Client: The target is the ArnR1-like winged helix-turn-helix domain-containing protein from Pyrobaculum: MIDVKDLASRITVADVAVLAVLFAYGGELAEGDLLYHVSKLGYDAELRYLWELKLVEFDAGYWRLTRRGVELLEAVDDVMKLFDRAKIRERIKAKK

The starting nanobody, numbered sequentially along its chain, is: EVQLVESGGGLVQAGGSLRLSCVASGIDSSNTWIAWYRQPPGNERDWVATIFRTLTAYADSVKGRFTVSRDNAKNTLYLQMNSLEPEDTATYYCWDVQKRIWGQGTLVTVSS

Consultant: All structures and binding effects discussed here are computed, and none are measured.

Client: What happens with R to Y at position 53 and R to T at position 100?

Consultant: Predicted affinity falls sharply. In the starting binder, R53 of CDR2 forms salt bridges with the target's E71 and E74, and R100 of CDR3 with its E28. Neutral side chains cannot keep those charge pairs, though the mutant has no reliable placement to show which loss matters.

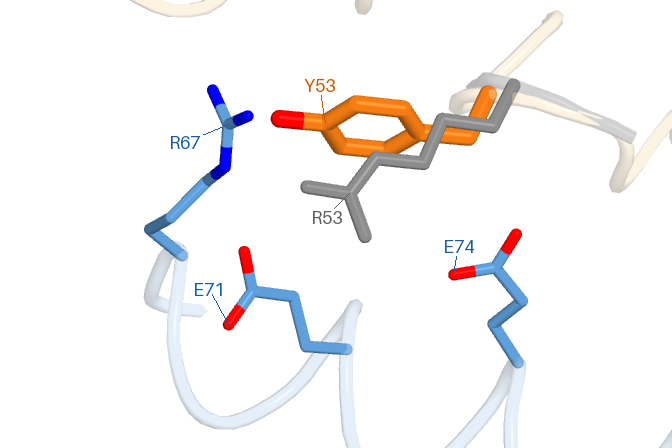
R to Y at position 53, overlaid on the earlier pose near R67, E71 and E74, with the old side chain gray, the new orange and target residues blue. Each close-up shows one of several predicted models, with close polar atoms joined by dashes; a bond that most other predictions lack is treated as absent in the text.

Client: And T to A at position 56, A to P at position 57 and R to L at position 100?

Consultant: These are predicted to be very damaging, leaving the binding mode uncertain. In CDR2, T56 only grazes the target's F23, while A57 rests against F23 and A24. Proline could distort the backbone there, and leucine cannot replace the R100 salt bridge.

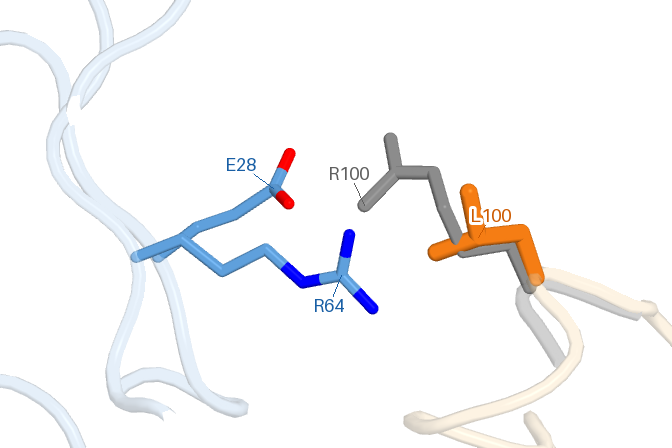
R to L at position 100, overlaid on the earlier pose near target E28 and R64.

Client: What about F to L at position 52 with T to G at position 54?

Consultant: Computed binding drops steeply. The binder's F52 lies against the target's F23, R67, V70, E71 and E74, and T54 hydrogen bonds to E74. Leucine offers less surface and glycine no hydroxyl, but without a dependable pose these are only possible causes.

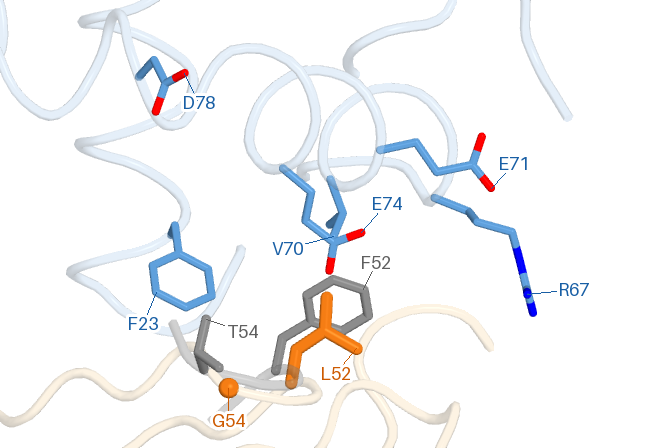
F to L at position 52 and T to G at position 54, near target F23, V70 and E74.

Client: Suppose we combine N to G at position 31, A to F at position 57 and R to N at position 100?

Consultant: That is predicted to destabilize the complex severely, and no clear arrangement emerges. Glycine removes the CDR1 side chain that hydrogen bonds to the target's R67, phenylalanine may crowd its F23 and A24, and position 100 loses its charge.

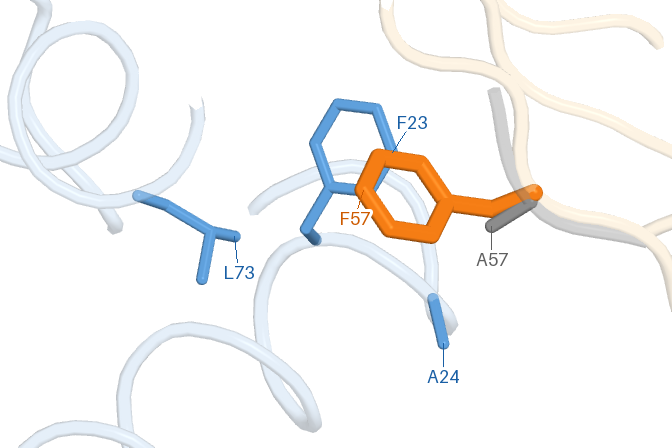
A to F at position 57, overlaid on the earlier pose near target F23, A24 and L73.

Client: How about R to D at position 53 and R to Y at position 100?

Consultant: There is a large fall in predicted affinity. Both arginines' salt bridges become impossible, and aspartate would put a negative charge beside the target's E71 and E74. Repulsion is plausible, although the mutant's contacts cannot be trusted.

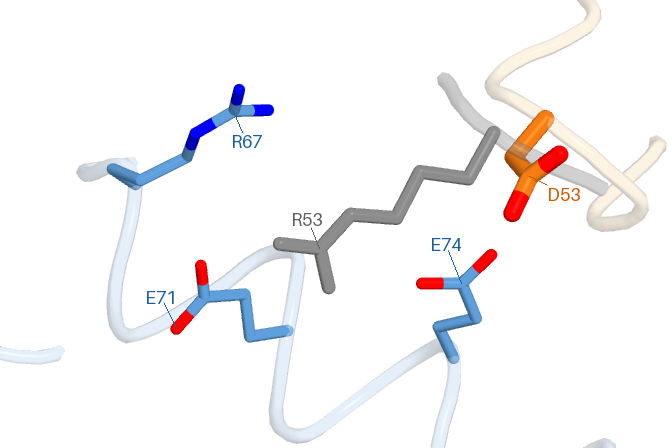
R to D at position 53, near target R67, E71 and E74.

Client: Take T to I at position 50, F to L at position 52 and T to S at position 56.

Consultant: The combination is predicted to be highly damaging. In CDR2, T50 hydrogen bonds to the backbone of the target's F23, which isoleucine's side chain cannot do, and the F52 ring disappears again. With the pose unresolved, no single mutation can be blamed.

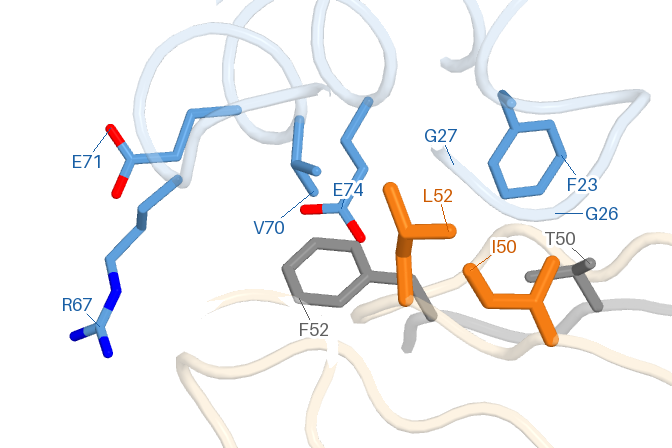
T to I at position 50 and F to L at position 52, near target F23, G26 and V70.

Client: What do R to Y at position 53 and L to F at position 55 do?

Consultant: Computed binding goes far down, with no convincing fit. The binder's L55, in CDR2, sits against the target's F23, L73, E74 and D77. A rigid ring might fit poorly there, but the R53 salt bridges are given up too.

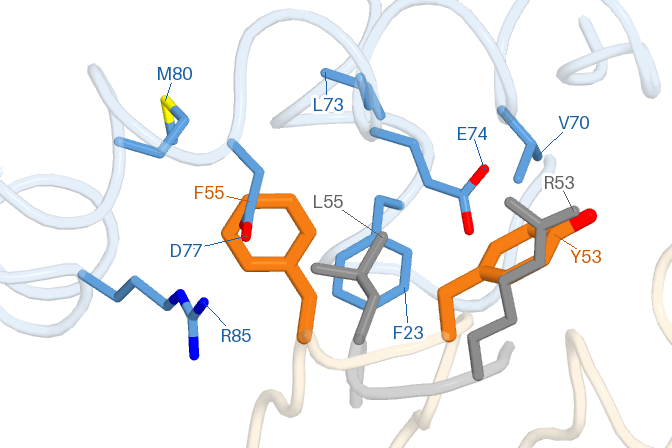
R to Y at position 53 and L to F at position 55, near target F23, L73, E74 and D77.

Client: And A to F at position 57 with W to H at position 95?

Consultant: The pair is predicted to strongly destabilize the complex, and its geometry is unclear. W95 in CDR3 merely brushes the target's G26, though it might support the binder's own structure. Phenylalanine may again be too large for the space alanine occupies.

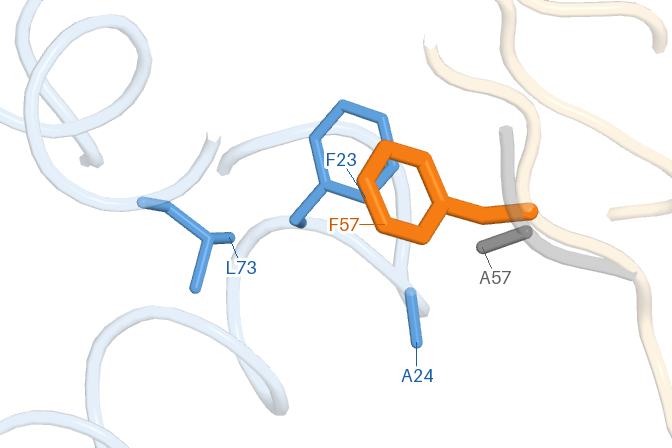
A to F at position 57, overlaid on the earlier pose beside target F23, A24 and L73.

Client: What about F to Y at position 52 and V to I at position 97?

Consultant: Predicted affinity falls a long way, with no credible pose. One mutation adds a hydroxyl to a ring surrounded by target side chains, and the other enlarges a CDR3 residue touching the target's G26. The starting contacts do not explain so large an effect.

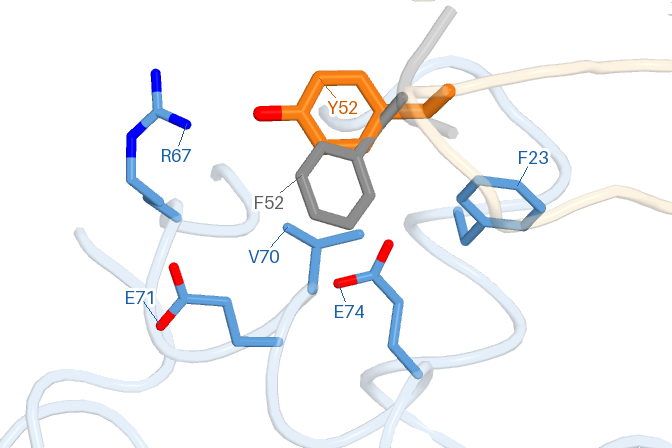
F to Y at position 52, near target F23, R67, V70, E71 and E74.

Client: How does L to R at position 55 fare with T to Y at position 56?

Consultant: It is predicted to be severely damaging. Arginine might seem suited to the target's E74 and D77, but leucine also touches the hydrophobic F23 and L73, and tyrosine adds bulk next door. The placement is too uncertain to establish any new salt bridge.

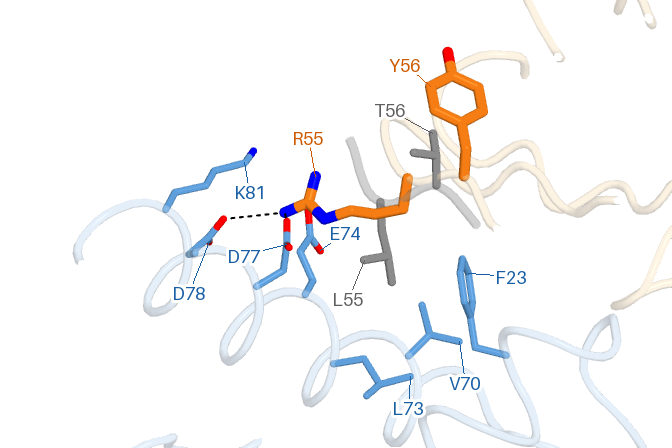
L to R at position 55 and T to Y at position 56, near target F23, E74 and D77.

Client: And L to F at position 55 with T to I at position 56?

Consultant: Computed binding goes down heavily, and the binder finds no well-defined position. R53 is retained this time, so suspicion falls on the larger hydrophobic side chains near the target's F23.

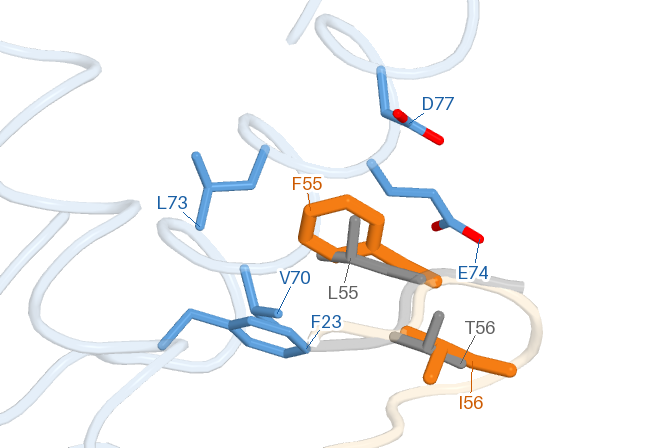
L to F at position 55 and T to I at position 56, near target F23, L73 and E74.

Client: What of R to K at position 53 and T to I at position 54?

Consultant: They are predicted to destabilize the complex greatly, leaving no trustworthy pose. Lysine keeps the charge but has less reach and hydrogen-bonding capacity than arginine. Isoleucine lacks the hydroxyl that binds the target's E74, so either could be responsible.

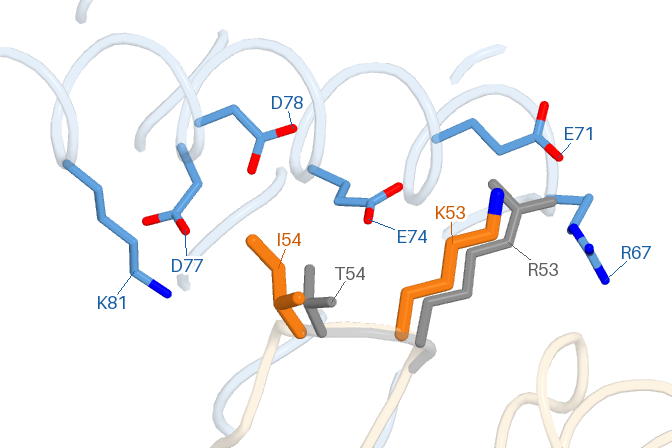
R to K at position 53 and T to I at position 54, near target E71, E74 and D77.

Client: Consider L to F at position 55 with Q to S at position 98.

Consultant: Predicted affinity drops sharply, and the new contacts are unreliable. Q98 in CDR3 hydrogen bonds to the target's R67 and lies against it, which serine may be too short to do. F55 is again suspect, though never isolated. The starting design remains the running best.

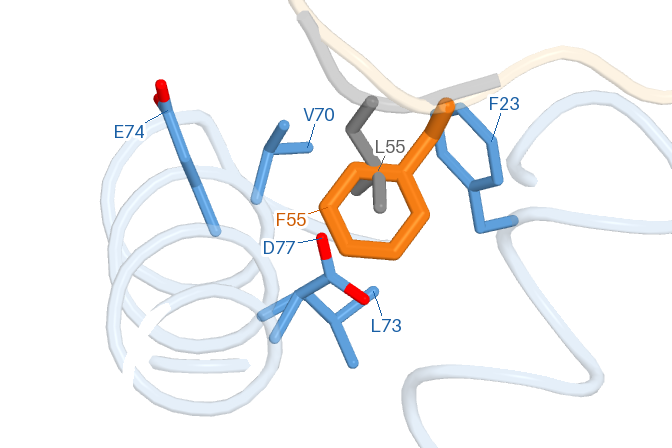
L to F at position 55, near target F23, V70, L73, E74 and D77.

Client: What about T to L at position 50, V to H at position 97 and Q to F at position 98?

Consultant: This mutant is predicted to be advantageous and becomes the running best. L50 gives up the hydrogen bond to the target's F23 backbone but contacts both F23 and G26. Where valine touched the target's G26, H97 reaches G27 and R64 and hydrogen bonds to the L65 backbone. F98 lies against the target's R67 without glutamine's hydrogen bond, and aromatic rings often pair well with arginine.

These gains seem to outweigh the contacts lost from the binder's W33 to T66 and from its F52 to F23 and R67, though no one mutation can take the credit.

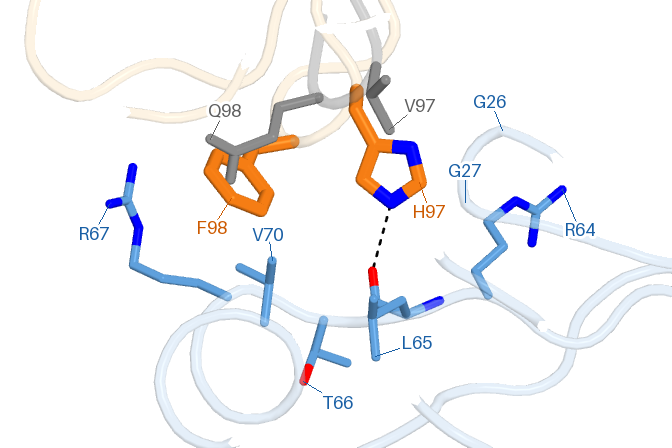
V to H at position 97 and Q to F at position 98, near target G27, R64, L65 and R67.

Client: On that background, what do S to A at position 29 and L to N at position 55 do?

Consultant: Predicted affinity rises, and both carry into the running best. Position 29 in CDR1 has no lasting target contact as either residue. N55 still touches the target's F23 and replaces leucine's packing against E74 with a hydrogen bond. A compact polar side chain may suit this border between hydrophobic and acidic surface, though A29 could help indirectly.

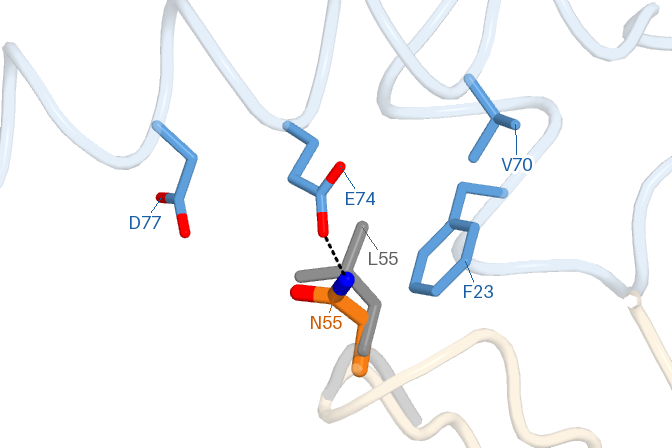
L to N at position 55, near target F23, V70, E74 and D77.

Client: Then W to I at position 33, L to F at position 50 and R to H at position 53?

Consultant: Computed binding goes down, so none is kept. W33 in CDR1 touches the target's F23, G27, L65 and V70, whereas isoleucine reaches only V70. F50 has the same partners as leucine. H53 hydrogen bonds to the target's E74, but the salt bridges to E71 and E74 vanish, a plausible cost. Elsewhere, the binder's F98 gains contact with T66 and its F52 loses E71.

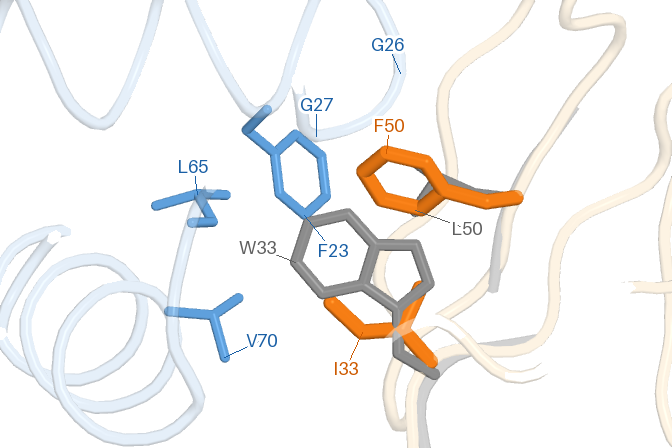
W to I at position 33 and L to F at position 50, near target F23, G26, L65 and V70.

Client: What about W to L at position 33 and K to N at position 99?

Consultant: The pair is predicted to stabilize the complex and joins the running best. L33 only skims the target's F23, and position 99 in CDR3 makes no consistent contact before or after. The binder's F52 regains F23 and its F98 picks up T66, while R53 stops packing against E71 and N55 loses its hydrogen bond to E74.

Removing tryptophan may let neighboring rings settle, but the contacts do not fully explain the gain. It does suggest that shrinking position 33 is not, alone, the previous mutant's problem.

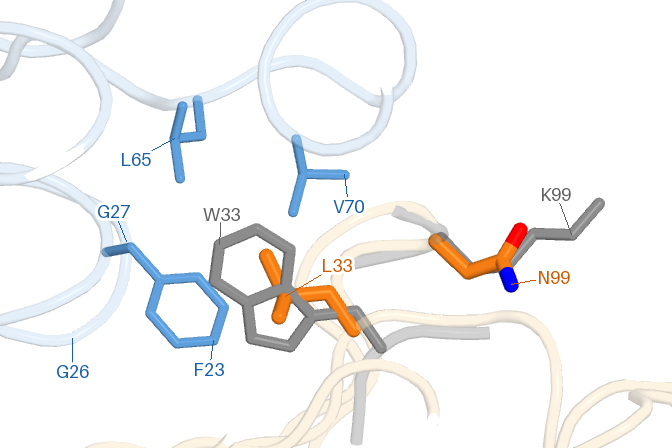
W to L at position 33 and K to N at position 99, with target F23, G27, L65 and V70.

Client: And F to R at position 52 with R to E at position 53?

Consultant: Predicted affinity falls, and the running best stands. R52 keeps contact with the target's F23 and V70 and forms a salt bridge with E74, but sits near the positive R67. E53 loses the salt bridges to the target's E71 and E74 and brings a negative charge close to E74. The relocated arginine apparently cannot compensate.

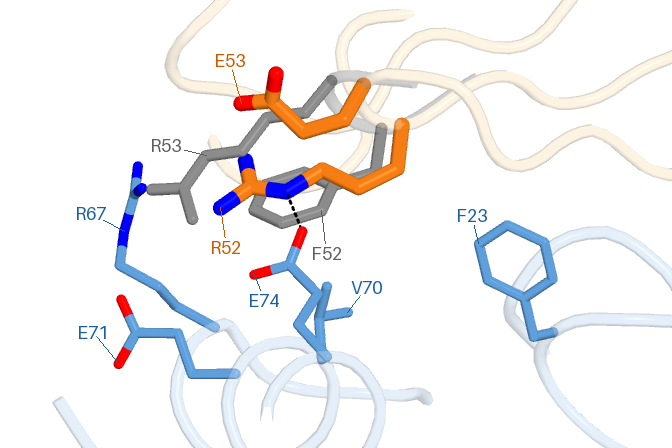
F to R at position 52 and R to E at position 53, near target F23, R67, E71 and E74.

Client: Which design comes out best overall?

Consultant: The one carrying A29, L33, L50, N55, H97, F98 and N99. Its predicted binding is far stronger than the starting design's, and its interface is modelled with confidence.

Its sequence is: EVQLVESGGGLVQAGGSLRLSCVASGIDASNTLIAWYRQPPGNERDWVALIFRTNTAYADSVKGRFTVSRDNAKNTLYLQMNSLEPEDTATYYCWDHFNRIWGQGTLVTVSS

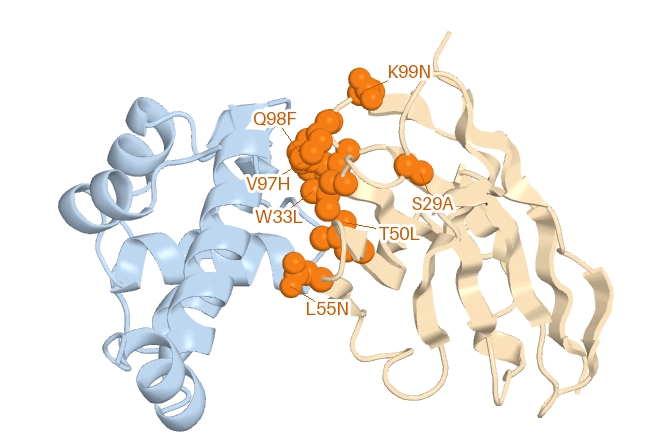
The final complex, with the target pale blue, the binder pale orange and side chains that differ from the start as orange spheres.

Client: So what does this target want from a binder?

Consultant: The predictions favor hydrophobic cover around the target's F23, A24, G26 and V70. The binder supplies it through framework W47, leucine at 50, phenylalanine at 52 and a small alanine at 57, with a compact asparagine at 55 on the edge. Position 33 can do without a large ring.

They also favor arginine at binder position 53, facing the target's E71 and E74, and at 100, which in the final model pairs with the target's E57 and D59 rather than E28. The target's R67 takes hydrogen bonds from the binder's N31 and aromatic contact from F98, while histidine at 97 hydrogen bonds to the target's R64 and L65 backbone.

They disfavor mutants that replace F52, R53, T54 or R100, or put bulky residues at 55 to 57, and an acidic residue at 53 looks especially ill-suited. Because the mutations always come in combination, each of these preferences is an inference.